# Designing an antibody Fv against RsfS

The target is ribosomal silencing factor RsfS from a Rhodospirillaceae bacterium.

Target sequence: MSEILRDAALKVLDERKAENISLIDLSSCSALTDTMIVASGGSARQLGALSGYLRDAFSKLGHKGIRIEGLPQGDWVLVDAGDVIIHLFRPEVRNYYQIEEIWDKKESV

Starting Fv, numbered sequentially along each chain: VH: EVQLVESGGGLVQPDGSLRLSCAVSGYSVIRIAVWNWIRQTPGKGLEWVASVYPNGKTKYNPSVKGRITISRDGSKNTFYLQMNSLRAEDTAVYYCAKSDALTPLLGFDVWGQGTLVTVSS VL: DIQLTQSPSSLSASVGDRVTITCRASKSVSIGTINDLNWYQQKPGRAPKLLIYAASNLQSGVPSRFSGSGSGTHFTLTISSLQPEDFATYYCQQDFEWPLTFGQGTKVEIK

Predicted starting complex, target first:
Amino acid sequence: MSEILRDAALKVLDERKAENISLIDLSSCSALTDTMIVASGGSARQLGALSGYLRDAFSKLGHKGIRIEGLPQGDWVLVDAGDVIIHLFRPEVRNYYQIEEIWDKKESV
Amino acid sequence: EVQLVESGGGLVQPDGSLRLSCAVSGYSVIRIAVWNWIRQTPGKGLEWVASVYPNGKTKYNPSVKGRITISRDGSKNTFYLQMNSLRAEDTAVYYCAKSDALTPLLGFDVWGQGTLVTVSS
Amino acid sequence: DIQLTQSPSSLSASVGDRVTITCRASKSVSIGTINDLNWYQQKPGRAPKLLIYAASNLQSGVPSRFSGSGSGTHFTLTISSLQPEDFATYYCQQDFEWPLTFGQGTKVEIK
């Protein structure tokens, strides 16, 4: 099931021109969430639209109750589908927070 | 409902050691969250002490680095603060708190009730 | 380190008053439209309680008389009509840069 949601999310992100898509496997350190996806978009409007497309895609797969945070500001949008978590960033915000690094085995800042 | 309960506080001599525990209920300690310790004194107010992230990365306030270790134990659904080489200035009420690992903007959304650590002079 | 300075340090007010508390950061805690500044309420003998996150977002279960605003280095917490249960100390806190820091607090007392 999580692979199906992951692949659907990746397809939406690619078709809708999201940039710098990163896939982080969480299955070894989370009991509930298998995958985190991080992607960039050029505008707050694009990130808002992407979140809507993701919700629609998940709904067509029978997944309802998707949590979306970060609207209407749209600089950082979270789409929480349980098994799959998607972060949509404006590039400046992504470069500052670098949230995908908390899942690396490096010394934290 | 997520609940956090601190324990292990008490009186300790200077240069002594103490281990604080935070028991977590209603949420798994290994789930995607940041687990934090914050302390409070009349002189310094609220002071962030340490955090542990889901991947095991830790962050410490420079004021305590080298003397304090945060850790967690999924089998007991508990996280800890090991304090060594304690000083008078470490006297405080210690709170454990949860924050969101995915969006640091959400603040410390759940707190324990606090446990008092007293370092006698 | 980012120092947060609150004004006033204490105030006395009557039930029904509008109360405004200011938090000034020693450097910006904002990037884009994101303002990484939180507000907490603490009553004597109790743990802090999150009120506002990201400068202006009301935490679930917090009364709508609480509001937050600001950006960059200047932020405010407003209580539109002070209630008896609002007598507490209020803290701002930044999560923009390590180490995480709190303001020194503002004590709100009944006149």

All structures and binding changes here are computational predictions, not measurements.

## Design 1

What does heavy-chain Leu102→Val do, given that this CDR-H3 leucine rests against target Ile85?

Predicted affinity hardly changes, so the starting design remains the current lead. The pose shifts, and the shorter valine only grazes target His87.

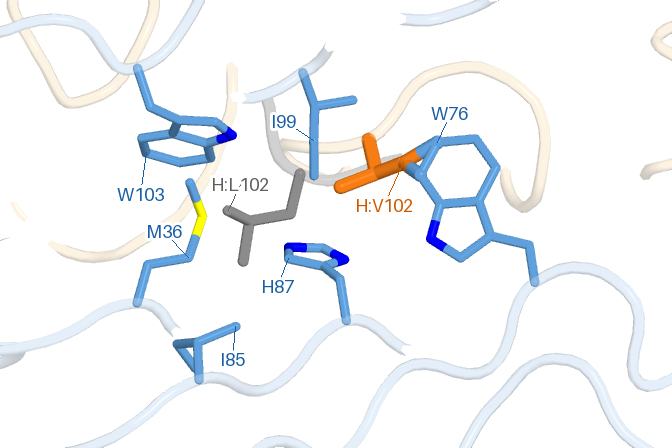
Heavy-chain Leu102→Val is shown with target Met36, Trp76, Ile85, His87, Ile99 and Trp103, with the old side chain gray, the new one orange and target residues blue. Throughout, dashed lines are the polar contacts of just the one model drawn; the text goes by what most predictions agree on, which may be fewer bonds.

## Design 2

Heavy-chain Lys59 in CDR-H2 has no stable target contact. How does Lys59→Arg fare?

Affinity is expected to stay about level, and the edit is dropped. Arginine forms salt bridges with target Asp104 and Glu107, but the cost of shedding water may offset their attraction.

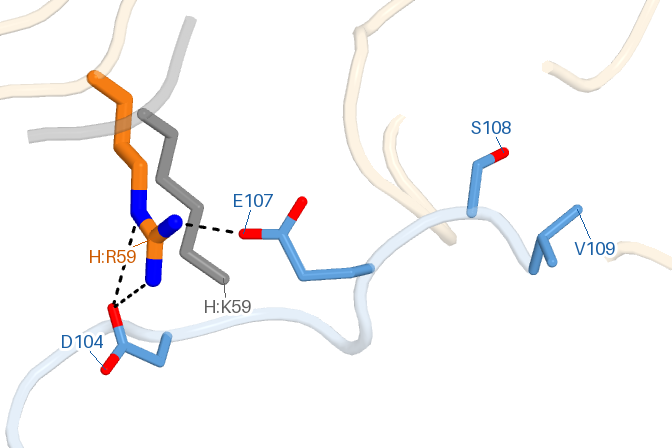
Heavy-chain Lys59→Arg is shown with target Asp104, Glu107, Ser108 and Val109.

## Design 3

What follows from heavy-chain Asp109→Glu, at a CDR-H3 position without lasting target contact?

Little change in affinity is predicted, and the current lead stands. Glutamate keeps the charge and likewise finds no partner on the target.

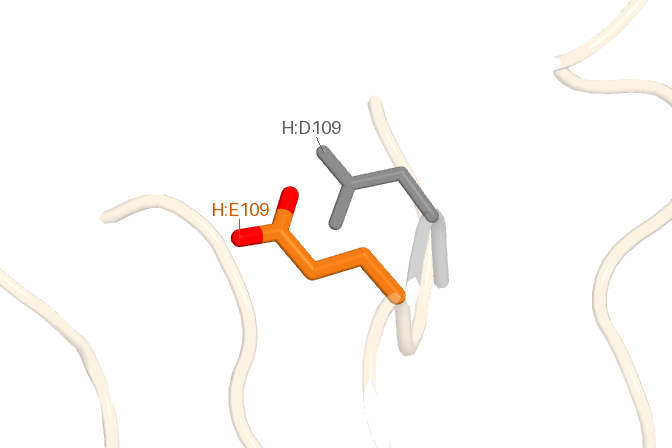
Heavy-chain Asp109→Glu is shown with no target residue near enough to draw.

## Design 4

Light-chain Phe96 in CDR-L3 lies against target Tyr96 and hydrogen-bonds to it through its own backbone. What does Phe96→Leu do?

It is expected to reduce affinity and is discarded. The complex cannot be modelled reliably, so any explanation is tentative, but leucine may pack against the tyrosine less well than a flat aromatic ring.

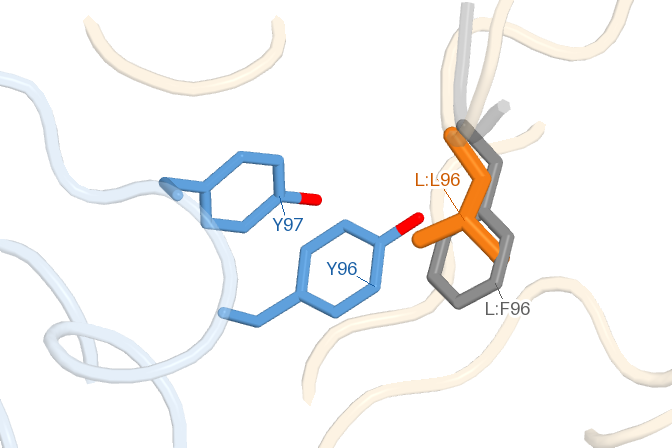
Light-chain Phe96→Leu is shown with target Tyr96 and Tyr97.

## Design 5

In CDR-L1, light-chain Thr33 hydrogen-bonds to target Asp75 and Asp36 to target Tyr97, while CDR-L3 Trp98 has no stable contact. How do light-chain Thr33→Ser, Asp36→Gly and Trp98→Ile fare together?

The trio is expected to reduce affinity, leaving the current lead unchanged. The binding pose is uncertain. Glycine cannot supply aspartate's side-chain hydrogen bond, but no single edit can be blamed.

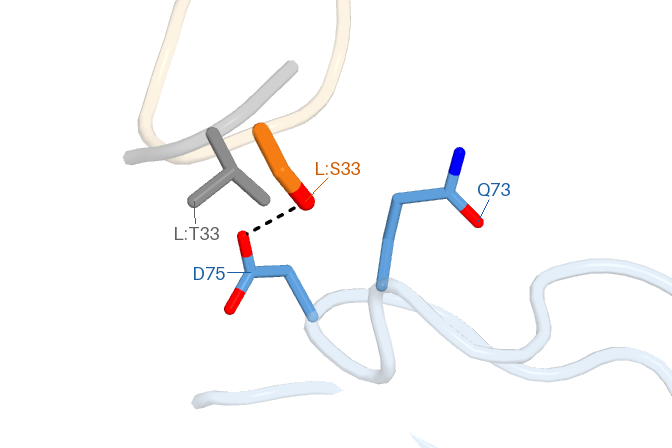
Light-chain Thr33→Ser is shown with target Gln73 and Asp75.

## Design 6

In CDR-H1, heavy-chain Ile30 brushes target Cys29 and Ser30, and Ile32 contacts target Ser30, Thr33 and Trp103. What happens when Ile30→Asp and Ile32→Ala join light-chain Thr33→Ser, at the position bonded to target Asp75?

This combination is expected to enhance affinity and becomes the current lead. Asp30 just reaches target Cys29, while Ala32 forms a backbone-to-backbone hydrogen bond with it and still meets target Trp103. Light-chain Ser33 keeps the Asp75 bonds and adds target Gln73. Heavy-chain Asn55 also gains bonds to the target backbone. Smaller side chains may allow a closer approach, though the edits' shares cannot be separated.

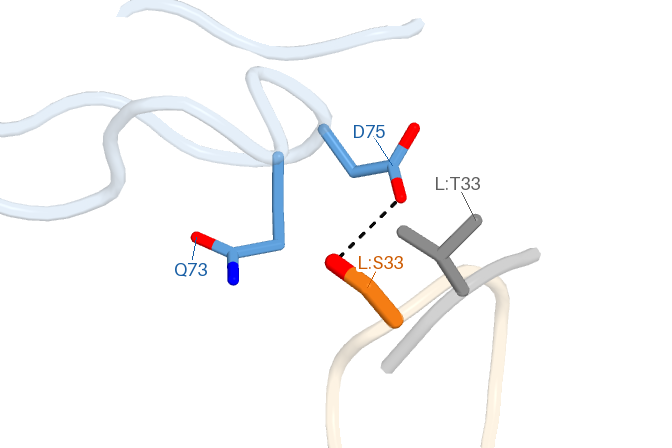
Light-chain Thr33→Ser is shown beside target Gln73 and Asp75.

## Design 7

Heavy-chain Tyr53 (CDR-H2) contacts target Ile102, heavy-chain Thr103 (CDR-H3) contacts target Leu78, and light-chain Ile31 (CDR-L1) contacts target Tyr96 and Tyr97. What comes of Tyr53→His, Thr103→Arg and Ile31→Lys?

They are expected to reduce affinity, and none is kept. His53 and Lys31 retain their partners, while Arg103 forms a salt bridge with target Glu69 but approaches target Arg67. That repulsion, or lysine's charge beside aromatic rings, could contribute.

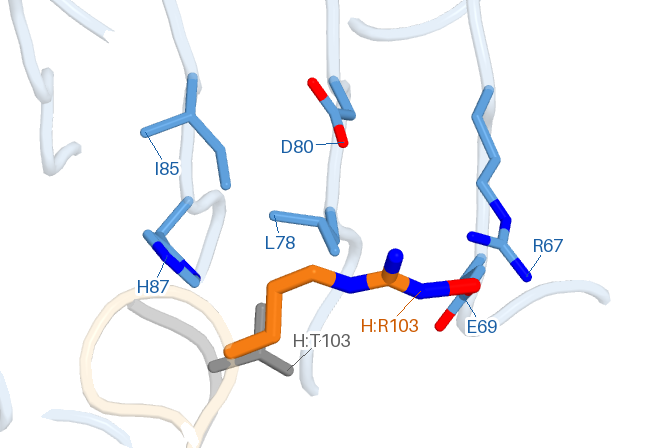
Heavy-chain Thr103→Arg is shown with target Arg67, Glu69, Leu78, Asp80, Ile85 and His87.

## Design 8

Heavy-chain Tyr53 leans on target Ile102. What is the effect of Tyr53→Val alone?

The edit is expected to reduce affinity, so the current lead stays. Valine still meets Ile102, and the contacts offer no clear explanation.

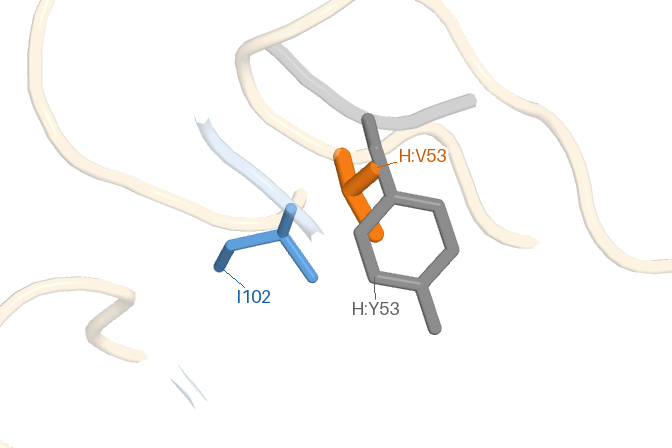
Heavy-chain Tyr53→Val is shown with target Ile102.

## Design 9

What if heavy-chain Tyr53→Val, beside target Ile102, comes with light-chain Trp98→Phe, where tryptophan has no stable target contact?

Together they are expected to enhance affinity, and both enter the current lead. Val53 keeps its contact, Phe98 makes no lasting one, and heavy-chain Leu102 gains target Met36. Only Trp98→Phe separates this from design 8, so it makes the difference when Val53 is present, perhaps by letting neighbouring loops settle differently.

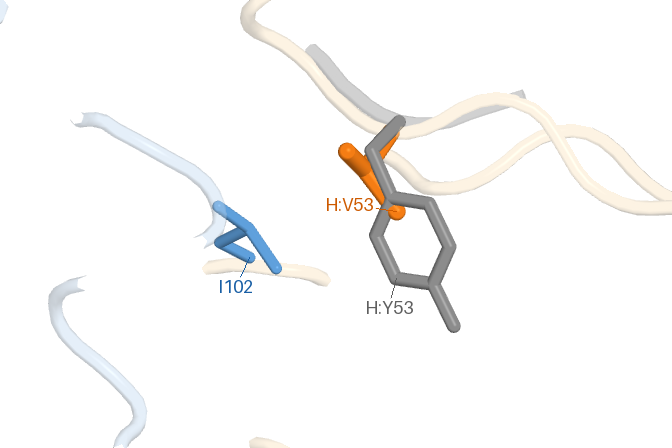
Heavy-chain Tyr53→Val is shown beside target Ile102.

## Design 10

Heavy-chain Arg31 in CDR-H1 skims target Cys29, Ser30, Ala31 and Leu32. What does Arg31→Gly do?

Removing the side chain is expected to enhance affinity, giving a new current lead. Glycine retains only a faint contact with Cys29. The long, charged arginine may have cost more to accommodate than its glancing contacts repaid.

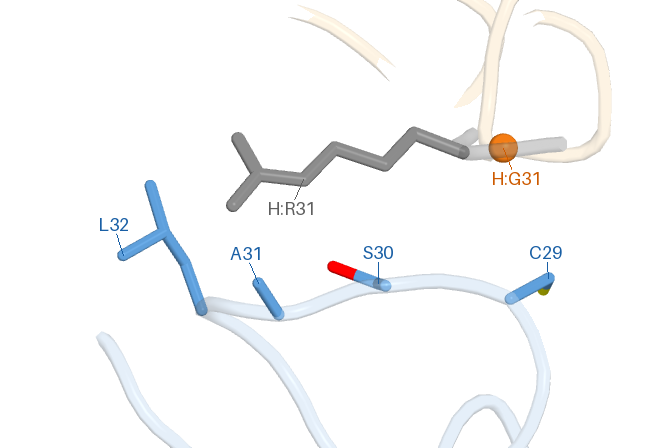
Heavy-chain Arg31→Gly is shown with target Cys29, Ser30, Ala31 and Leu32.

## Design 11

How does heavy-chain Ser99→Thr fare, at a CDR-H3 position lacking stable target contact?

Predicted affinity is much the same, and serine stays. Threonine does not engage the target either. Heavy-chain Thr103 gains target Leu78 while light-chain Ile34 loses target Trp76, possibly an even trade.

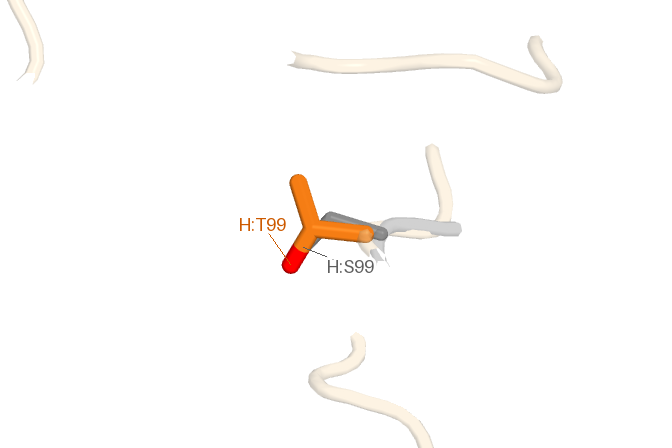
Heavy-chain Ser99→Thr is shown with no target residue near enough to draw.

## Design 12

In CDR-H3, heavy-chain Asp100 has no lasting target contact and Ala101 sits against target Trp103. What do Asp100→Ser and Ala101→Ile do?

The pair is expected to reduce affinity sharply and is rejected. Ser100 stays out of contact, and Ile101 touches target Ile102 and Trp103, but heavy-chain Leu102 loses Trp103. Isoleucine may crowd the site, or the aspartate may have supported the loop's shape.

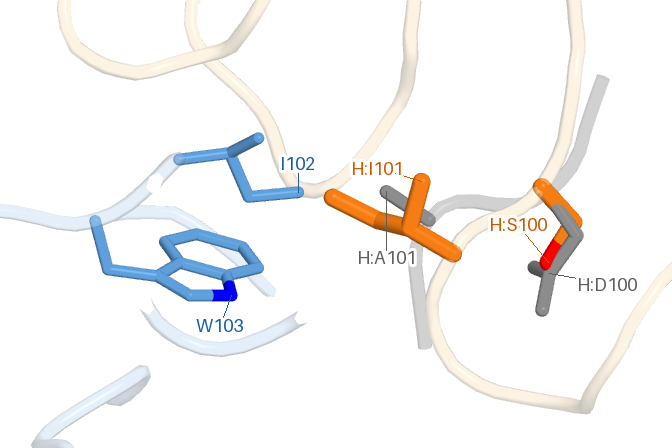
Heavy-chain Ala101→Ile and Asp100→Ser are shown with target Ile102 and Trp103.

## Design 13

Heavy-chain Leu102 contacts target Leu26 and Trp103, and its backbone bonds to target His87. Light-chain Ser33 touches target Gln73 and bonds to Asp75. What follows from Leu102→Tyr with Ser33→Asp?

They are expected to reduce affinity greatly, so neither is adopted. No dependable pose emerges. Tyrosine may be too bulky, and the new aspartate could repel Asp75, but both remain conjectures.

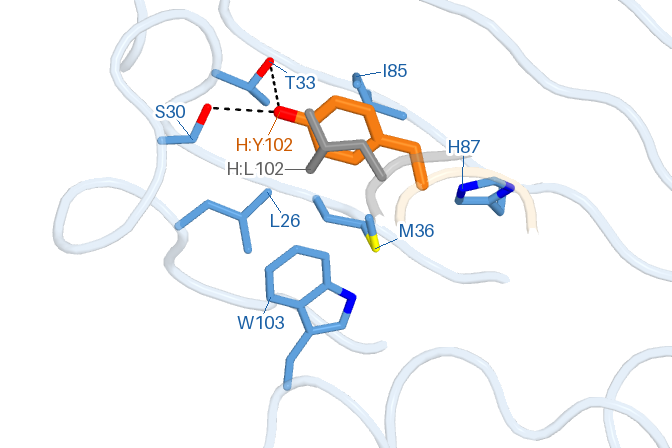
Heavy-chain Leu102→Tyr is shown with target Leu26, Ser30, Thr33, Met36, Ile85, His87 and Trp103.

## Design 14

Heavy-chain Pro104 in CDR-H3 nestles against target Trp76 and Ile99. What does Pro104→Glu do?

This single edit is expected to reduce affinity severely, and proline stays. The variant cannot be placed with confidence. Glutamate plausibly brings charge to a nonpolar patch while removing proline's restraint on the loop.

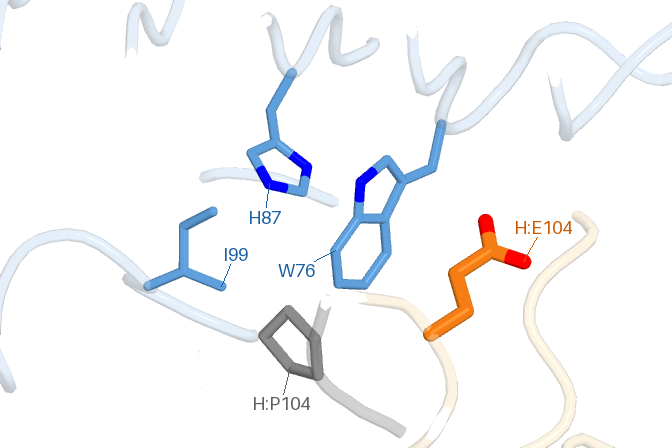
Heavy-chain Pro104→Glu, laid onto the earlier design's pose, is shown with target Trp76, His87 and Ile99.

## Design 15

Heavy-chain Val53 contacts target Ile102, and light-chain Ile31 contacts target Glu92, Val93, Tyr96 and Tyr97. How do Val53→Ile and Ile31→Val fare?

Though chemically conservative, they are expected to reduce affinity substantially, and the current lead holds. Ile53 only grazes Ile102, and Val31 loses Glu92. Either site may need a precise fit, but these modest contact changes hardly explain so large a drop.

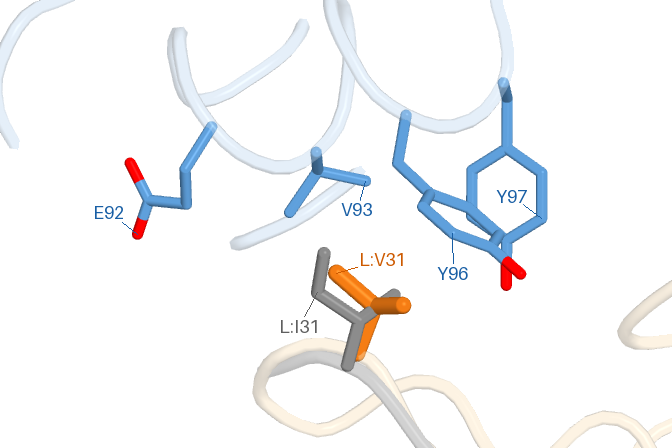
Light-chain Ile31→Val is shown with target Glu92, Val93, Tyr96 and Tyr97.

## Design 16

Heavy-chain Thr103 brushes target Arg67, Leu78, Ile85 and His87. In CDR-L1, light-chain Ile34 contacts target Trp76 and Tyr97, and Asp36 bonds to Tyr97. What comes of Thr103→Val, Ile34→Leu and Asp36→Asn?

The set is expected to reduce affinity markedly and is discarded. Val103 rests against Leu78, while Leu34 and Asn36 keep their partners, so the contacts do not explain the loss. Neutral asparagine might accept the tyrosine's hydrogen bond more weakly than aspartate.

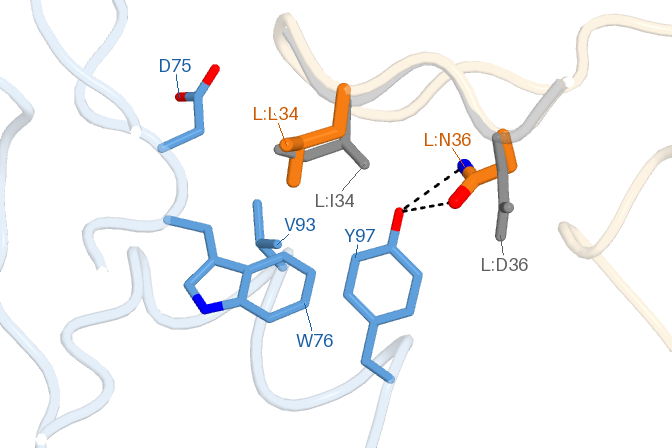
Light-chain Ile34→Leu and Asp36→Asn are shown with target Asp75, Trp76, Val93 and Tyr97.

## Design 17

Heavy-chain Gly107 in CDR-H3 has no stable target contact. What does Gly107→Tyr do?

It is expected to enhance affinity and joins the current lead. Tyrosine makes no lasting target contact, yet heavy-chain Ala101 gains a backbone hydrogen bond to target Trp103, Thr103 reaches target Trp76, and Lys57 reaches target Lys106. Some packing against target Trp103 and Tyr97 is lost. The ring may act indirectly by bracing the loop.

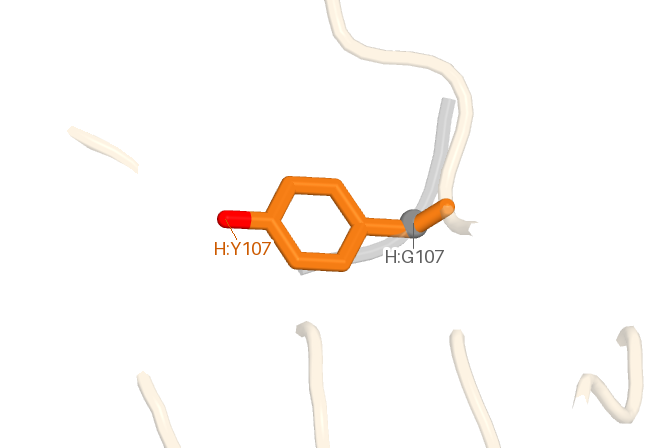
Heavy-chain Gly107→Tyr is shown with no target residue near enough to draw.

## The final design

Design 17 is the best overall, with a confidently modelled interface and far higher predicted affinity than the start. It carries heavy-chain Ile30→Asp, Arg31→Gly, Ile32→Ala, Tyr53→Val and Gly107→Tyr, plus light-chain Thr33→Ser and Trp98→Phe.

Final sequence: VH: EVQLVESGGGLVQPDGSLRLSCAVSGYSVDGAAVWNWIRQTPGKGLEWVASVVPNGKTKYNPSVKGRITISRDGSKNTFYLQMNSLRAEDTAVYYCAKSDALTPLLYFDVWGQGTLVTVSS VL: DIQLTQSPSSLSASVGDRVTITCRASKSVSIGSINDLNWYQQKPGRAPKLLIYAASNLQSGVPSRFSGSGSGTHFTLTISSLQPEDFATYYCQQDFEFPLTFGQGTKVEIK

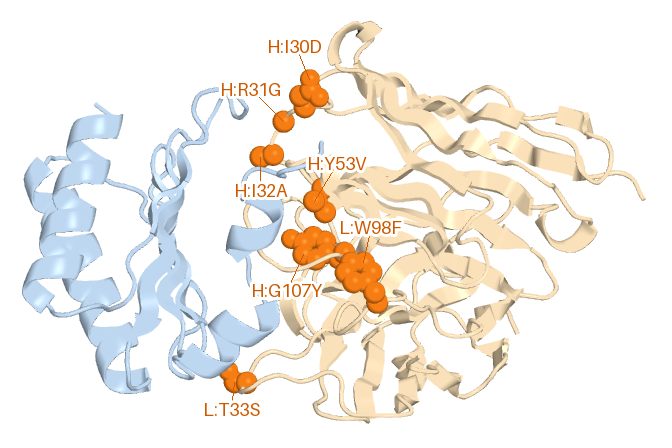
The final complex is shown with the target pale blue, the binder pale orange and side chains that differ from the start as orange spheres.

## What RsfS wants from a binder

The predictions favor a largely nonpolar CDR-H3 tip: heavy-chain Ala101 against target Trp103, Leu102 against target Met36, and compact Thr103, Pro104 and Leu105 around target Trp76. They also favor small heavy-chain residues at 31 and 32, near target Cys29. Heavy-chain Val53 and Pro54 cover target Ile102, with valine favored only alongside light-chain Phe98, while Asn55 and Lys57 hydrogen-bond to the nearby target backbone.

On the light chain, the favored pattern is branched, nonpolar Ile31 and Ile34 around target Val93, aromatic Phe96 against target Tyr96, a small hydroxyl at 33 for target Asp75, and Asp36 for target Tyr97. Aromatics without direct contact, heavy-chain Tyr107 and light-chain Phe98, appear to help indirectly.

The predictions argue against charge at heavy-chain 104 and leucine at light-chain 96. Less certainly, because these edits came in groups, they discourage extra bulk at heavy-chain 101 to 103, charge at light-chain 31 or 33, and replacing light-chain Asp36.